# Fitting an antibody to a DUF86 protein

Arginine and tyrosine ask two things of a binding partner: their polar ends want charges or hydrogen bonds, while their stems and rings want something to lie against. Both sit beside leucine and phenylalanine at this largely helical site on a DUF86 domain-containing protein from Nitrobacteraceae. The binder, an antibody Fv, has to accommodate that mixture.

Target sequence: MPGRDRHCRTARSGRCRPHPDGSCAVAVSRRSVLDWLNDIIAWGERLEGHLAGVSYEGFLNDPKTQDAAAKCAEAIGVAANELAKLDPTLEARFPELQLGLAYRARNKLSHGYYMVEQQIVWTTVTISIPQTVAAARRAKYLF

Starting antibody: VH: EVQLQESGPSLVKPSQTLSLTCSVTGDSITSNFWNWIRKFPGNKLEYMGYIFADGFTYYNPSLESRISITRDTSKNQYYLQLNSVTTEDTATYFCARKGRQLKLDYWGQGTTLTVSS VL: QAVVTQESALTTSPGETVTLTCRSSTGAVTTGHLANWVQEKPDHLFTGLIGGKGNRIPGVPARFSGSLIGDKAALTITGAQTEDEAIYFCALWHKTHWVFGGGTKLTVL

Structure prediction before any mutation:
Amino acid sequence: MPGRDRHCRTARSGRCRPHPDGSCAVAVSRRSVLDWLNDIIAWGERLEGHLAGVSYEGFLNDPKTQDAAAKCAEAIGVAANELAKLDPTLEARFPELQLGLAYRARNKLSHGYYMVEQQIVWTTVTISIPQTVAAARRAKYLF
Amino acid sequence: EVQLQESGPSLVKPSQTLSLTCSVTGDSITSNFWNWIRKFPGNKLEYMGYIFADGFTYYNPSLESRISITRDTSKNQYYLQLNSVTTEDTATYFCARKGRQLKLDYWGQGTTLTVSS
Amino acid sequence: QAVVTQESALTTSPGETVTLTCRSSTGAVTTGHLANWVQEKPDHLFTGLIGGKGNRIPGVPARFSGSLIGDKAALTITGAQTEDEAIYFCALWHKTHWVFGGGTKLTVL
Repeated sequence: MPGRDRHCRTARSGRCRPHPDGSCAVAVSRRSVLDWLNDIIAWGERLEGHLAGVSYEGFLNDPKTQDAAAKCAEAIGVAANELAKLDPTLEARFPELQLGLAYRARNKLSHGYYMVEQQIVWTTVTISIPQTVAAARRAKYLF
Repeated sequence: EVQLQESGPSLVKPSQTLSLTCSVTGDSITSNFWNWIRKFPGNKLEYMGYIFADGFTYYNPSLESRISITRDTSKNQYYLQLNSVTTEDTATYFCARKGRQLKLDYWGQGTTLTVSS
Repeated sequence: QAVVTQESALTTSPGETVTLTCRSSTGAVTTGHLANWVQEKPDHLFTGLIGGKGNRIPGVPARFSGSLIGDKAALTITGAQTEDEAIYFCALWHKTHWVFGGGTKLTVL
């Protein structure tokens, strides 16, 4: 799944992660737990905007919305994996984060779009991912 | 500023449902975590559960089958239900706020509830 | 099941420094246990003192501080005052829920 991060260039020594607003955090050498939580929330809010007023049938007939939703879910899955690596105890404290599930959903979307059932994609982006995003909002109270 | 006040009956019979209300002023229950904690005779405290700003609830596993925490955002109140009570549920019940950095910062004055036939 | 243990009673004098401790039966207390400290005064008057990162709750006097000392969480009162006579509870996060200690009765003579 190439070409998803057109607003960000990866520096050899730096870590660059595109934000939903199109900006790049190239100057930051290390990402915090809070940074990853904010990314999940921001991508989740963008996903919600893409799906606003969209029915299941509308989704099935709109490849542009399908691609936008998949991009948001992919970004959330990457952030979820980075969170799980950075703080292995976080999901135990907030089990509704479902970090492993979000990462596995990203992997399926990235590697097998022609094999992915549209009903499963719809459930992922309308039920599973929103639960992860809500839990991220609760987890921010650590700070 | 932030104030929490428990209200409800002081006596409940075994096998009945305990129901308590927490009235909140100085903050909206649509922000932060809103908790129930109880203190048994002998000074032991037990954390019961919470309802979060978005309505999400967490329950202590020891109470999971019997506890329900709900709210009414228009009244700025949240509620405790505990089903199938026994004399072992006799305690002073407190509502408490958990804010940023997970601080248990504001507590109600508590209400003592006795389970007795 | 985790048990959280505190001194049952401590006595100090006005102006003295006193430290209350909080131990877990499951091992050393770490930052992941999110140790909270609360004060109970007569007639069930509970007030929060210290949050899970050792931060004082706004309005709590500066003489109260929270830390990790050795394998335990600690509450230190630097320059105790007569109004500090109270019962002090700690709460530790153990995987899925909070566990409270039995409380320390602090007497200030």

All structures and effects here come from computational predictions of the interface, not measurements. Numbering is sequential along each chain. Each candidate is built on and compared with the reference, the best design so far.

At the start, heavy N32, F33, F52, R100, Q101 and L102 gather around target Y141. Heavy D54 forms a salt bridge with target R138, heavy F56 rests against target E96 and R138, and light W93 meets target R93.

## Heavy F52H and L102I

Once heavy F52H and L102I are introduced, the predicted interaction weakens sharply. F52 originally lies against target R138 and Y141, while L102 touches target Y141 and L142 and shares a backbone hydrogen bond with Y141. The antibody now docks differently, with H52 against target Y56 and L60, and I102 against target E57 and N61. This candidate cannot separate the two mutations, and both are dropped.

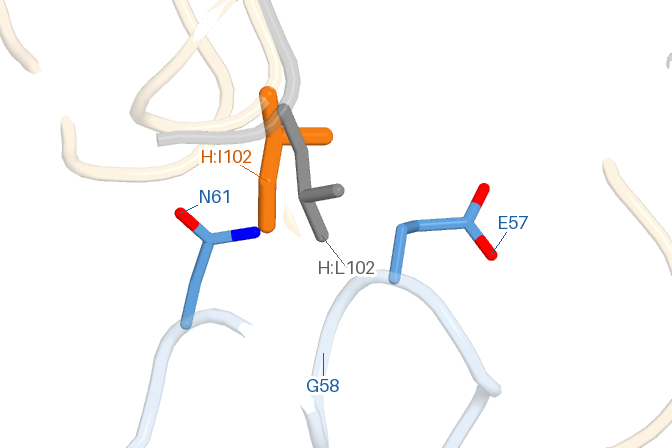
Heavy L102I near target E57, G58 and N61, with the old binder laid onto the new pose; old side chains are gray, new ones orange and target residues blue. Dashes in these pictures mark polar contacts in a single prediction; some don't hold up in repeat predictions, and the text doesn't count them.

## Heavy G99Y

Here's the deal with heavy G99Y: it is predicted to bind about the same. Glycine and tyrosine both merely graze target Y141, so the ring seems to fit without adding anything useful. Glycine stays.

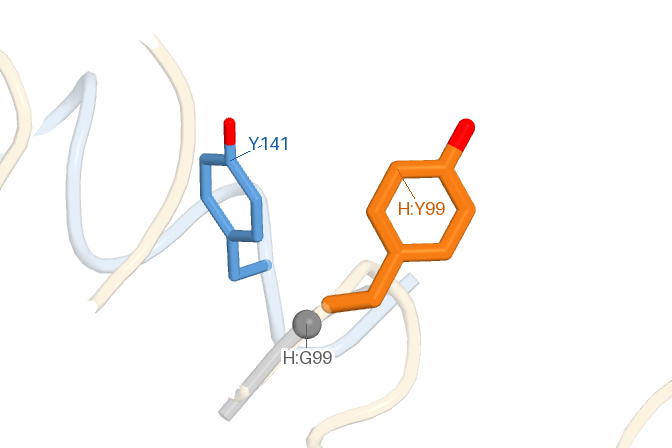
Heavy G99Y beside target Y141.

## Heavy F52H

In silico, heavy F52H alone sends affinity far below the reference. Where phenylalanine covers target R138 and Y141, histidine yields no reliable docking. A smaller, more polar ring apparently cannot do the job, which could also account for the earlier paired result. F52 stays.

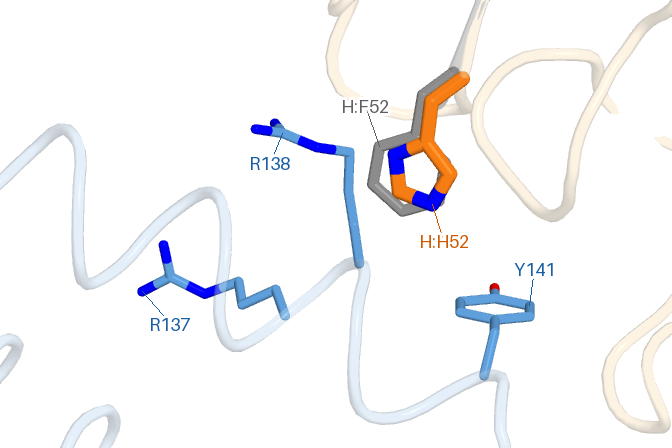
Heavy F52H laid onto the earlier pose, with target R137, R138 and Y141.

## Light K53R

With light K53R, the modelled binder holds the target about as firmly. Lysine skims target L142 and F143, and arginine settles against L142. The swap preserves the charge and brings no clear benefit, so lysine remains.

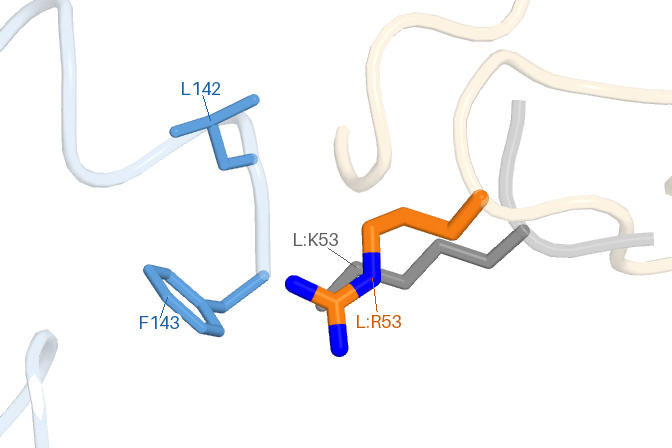
Light K53R near target L142 and F143.

## Heavy F56A

When heavy F56A enters the reference, predicted binding declines. The ring's contact with target E96 and R138 shrinks to a brush with R138, and heavy D54 loses its salt bridge. New contacts from heavy F52 to target R137 and light K53 to target L142 do not compensate. F56, which stays, may help position the arginine.

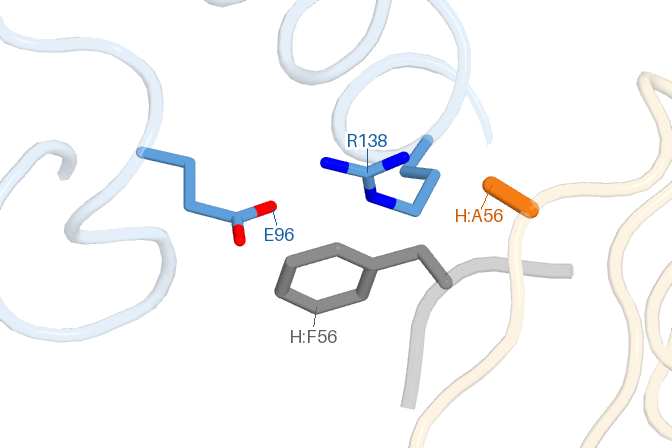
Heavy F56A with target E96 and R138.

## Light G32I

Once light G32I is introduced, the computed interaction strengthens. Glycine has no lasting contact here, whereas isoleucine reaches target T89 and R93. Heavy F52 also picks up target R137. The branched hydrocarbon probably fills vacant space beside the threonine and the arginine's stem. This becomes the reference.

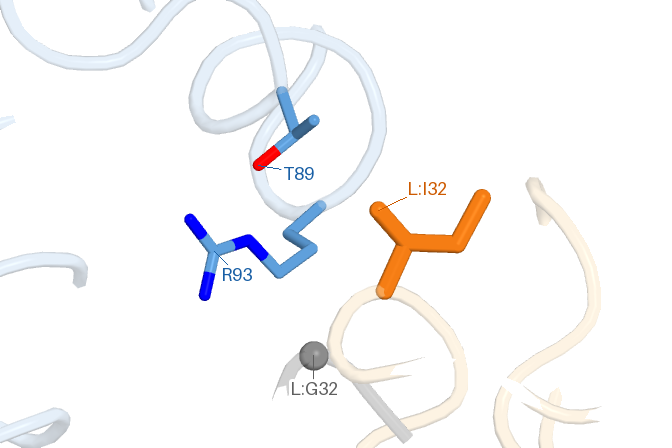
Light G32I with target T89 and R93.

## Heavy G99D

The heavy G99D candidate is predicted to bind far worse. Glycine sits at the edge of target Y141, and with aspartate no dependable pose emerges. Since tyrosine is tolerated here, charge is a likelier culprit than size. The mutation is discarded.

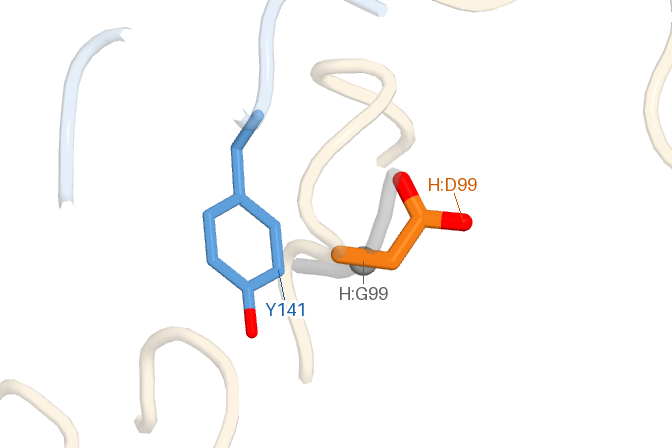
Heavy G99D laid onto the earlier pose, beside target Y141.

## Heavy K98S

In silico, heavy K98S improves affinity over the reference. Neither residue keeps contact with the target. Elsewhere, light T96 gains target P95, while the heavy D54 salt bridge disappears, as do contacts from heavy L102 to target L142 and light L34 to target R93. These shifts do not explain the gain, though the loop may settle differently. S98 carries forward.

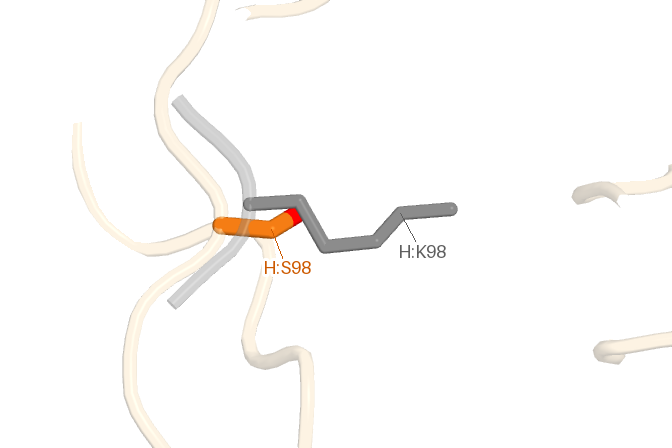
Heavy K98S, with no target residue close enough to draw.

## Heavy F52D and R100D

With heavy F52D and R100D, the binder's predicted hold is much weaker. In the reference, F52 touches target R137, R138 and Y141, and R100 hydrogen-bonds to the backbone of target F143. The candidate has no convincing pose. Aspartate might seem a natural partner for arginines, but these mutations remove both a ring and a hydrogen-bond donor. Neither can be blamed alone, and neither is kept.

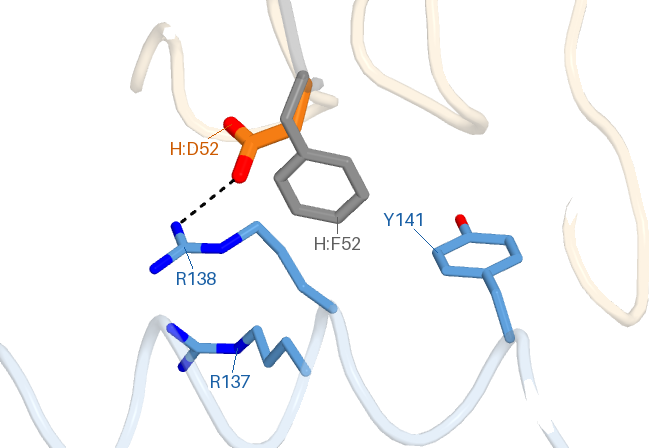
Heavy F52D with target R137, R138 and Y141.

## Heavy Y50L

When heavy Y50L is introduced, modelled binding declines. Tyrosine only brushes target R138, and leucine loses even that. The heavy D54 salt bridge returns and heavy Y58 hydrogen-bonds to target E96, so the contacts leave the decline unexplained. Y50 stays.

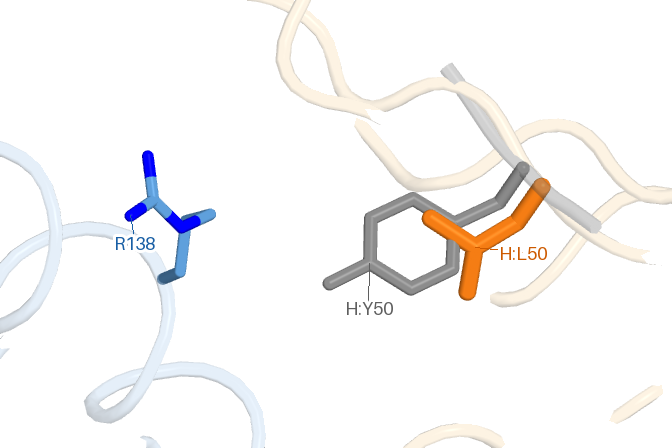
Heavy Y50L near target R138.

## Heavy F52Q and F56W

Once heavy F52Q and F56W are introduced, the predicted interaction weakens greatly. The two phenylalanines together cover target E96, R137, R138 and Y141, and their replacements give no trustworthy docking. This fits a need for F52, but leaves tryptophan's own effect unknown. Both are dropped.

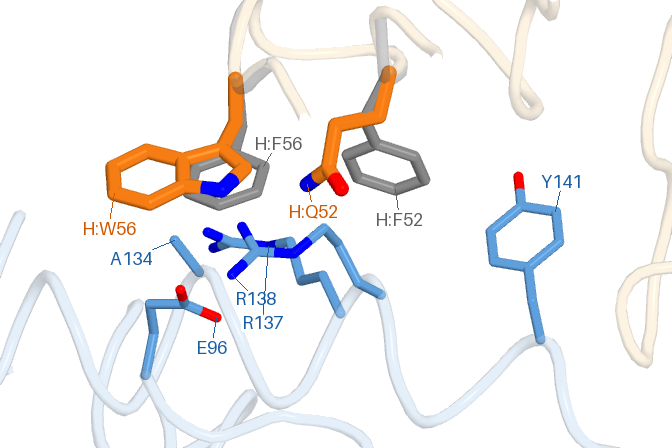
Heavy F52Q and F56W laid onto the earlier pose, with target E96, A134, R137, R138 and Y141.

## Heavy D54G

Here's the deal with heavy D54G: it is expected to bind much worse. In this reference, aspartate only skims target A134 and R138, and glycine makes no lasting contact. Heavy F56 loses target E96, although heavy Y50 gains target R138 and light W93 hydrogen-bonds to the backbone of target R93. Lost charge attraction or a looser loop might explain so large a drop. D54 stays.

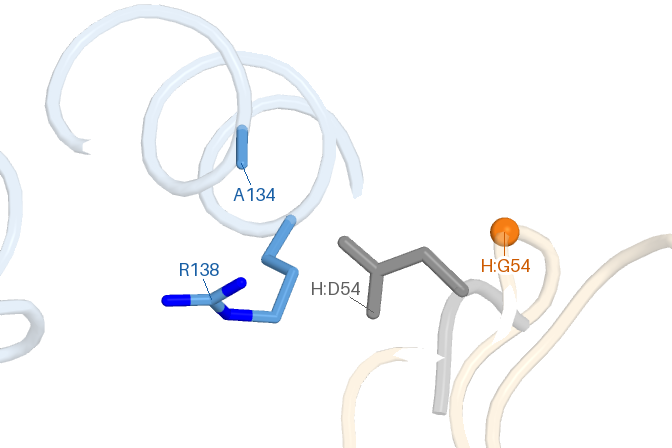
Heavy D54G near target A134 and R138.

## Light L34F

In silico, light L34F lowers affinity relative to the reference. Phenylalanine presses against target L142, which leucine hardly reaches. Heavy L102 also regains L142, and the heavy D54 salt bridge returns. The added contacts do not account for the loss, and leucine remains.

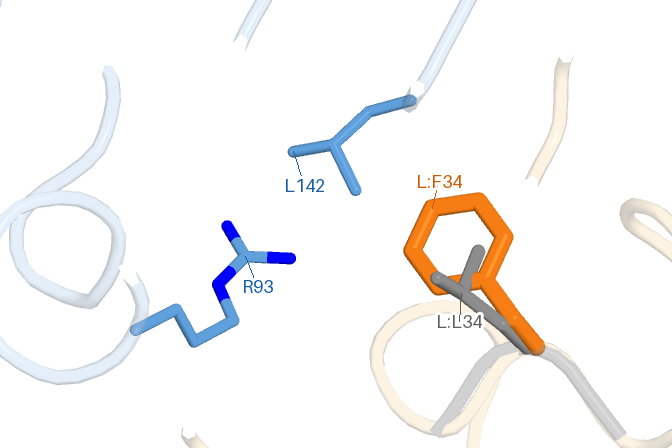
Light L34F with target R93 and L142.

## Heavy R100F and light W93R

With heavy R100F and light W93R, the modelled binder holds the target more firmly. Heavy position 100 trades its hydrogen bond to the target F143 backbone for ring contact with target Y141. Light position 93 goes from lying against target R93 to grazing it and target F94.

The heavy D54 salt bridge returns, and heavy Q101 and light K53 hydrogen-bond to the backbones of target F143 and L142, respectively. The gain belongs to the pair, which forms the new reference.

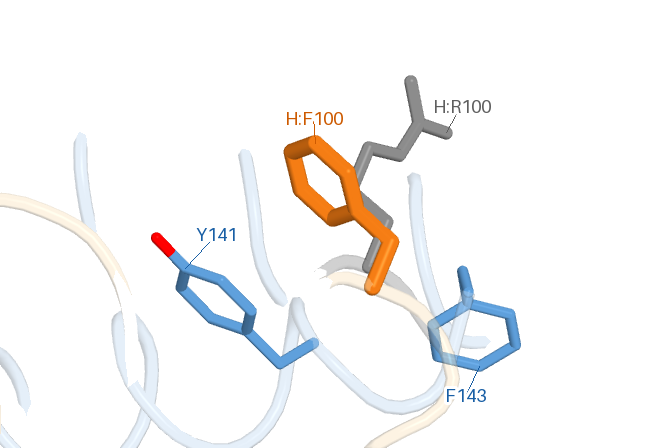
Heavy R100F with target Y141 and F143.

## Light R93W

When light R93W restores the tryptophan, predicted binding declines. Arginine grazes target R93 and F94, while tryptophan grazes only R93. Light K53 loses its hydrogen bond to target L142, and light K95 loses target A92. Arginine therefore helps alongside heavy F100, perhaps by letting neighbouring loops seat better. It stays, and F100's separate contribution remains unresolved.

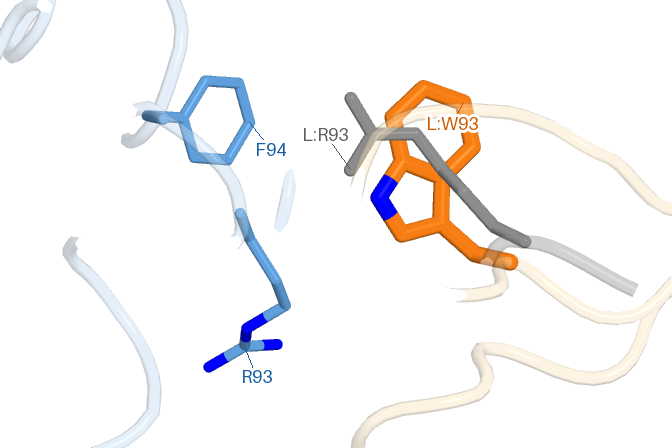
Light R93W near target R93 and F94.

## What this target wants

The best design combines heavy K98S and R100F with light G32I and W93R. Its modelled interface is confident, and its predicted binding is far better than at the start.

Final antibody: VH: EVQLQESGPSLVKPSQTLSLTCSVTGDSITSNFWNWIRKFPGNKLEYMGYIFADGFTYYNPSLESRISITRDTSKNQYYLQLNSVTTEDTATYFCARSGFQLKLDYWGQGTTLTVSS VL: QAVVTQESALTTSPGETVTLTCRSSTGAVTTIHLANWVQEKPDHLFTGLIGGKGNRIPGVPARFSGSLIGDKAALTITGAQTEDEAIYFCALRHKTHWVFGGGTKLTVL

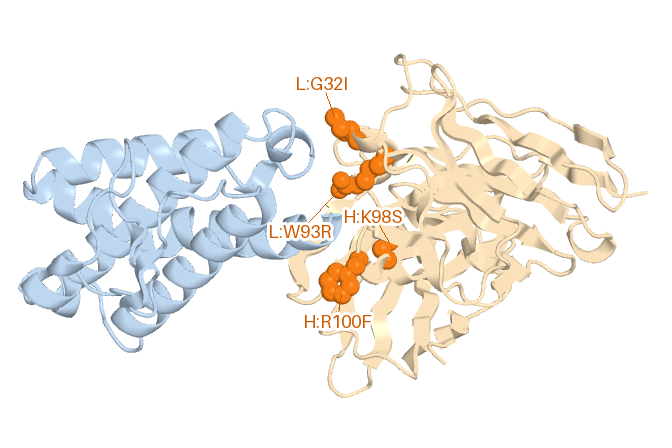
The final complex, with the target pale blue, the binder pale orange and the mutated side chains as orange spheres.

The predictions favor aromatic cover for target R138 and Y141, supplied by heavy F33, F52, F56 and F100, with acidic heavy D54 beside R138. Heavy N32, heavy Q101 and light K53 add hydrogen bonds along target Y141 to F143.

On the light chain, they favor a hydrophobic side chain at 32 against target T89 and R93, and arginine over tryptophan at 93. Light K95 and T96 extend that patch to target A92 and P95. Small, polar serine is preferred to lysine at heavy 98.

The models argue against polar replacements for heavy F52, trimming heavy Y50, D54 or F56, aspartate at heavy 99, and extra bulk at light 34. More contact alone does not ensure better predicted binding.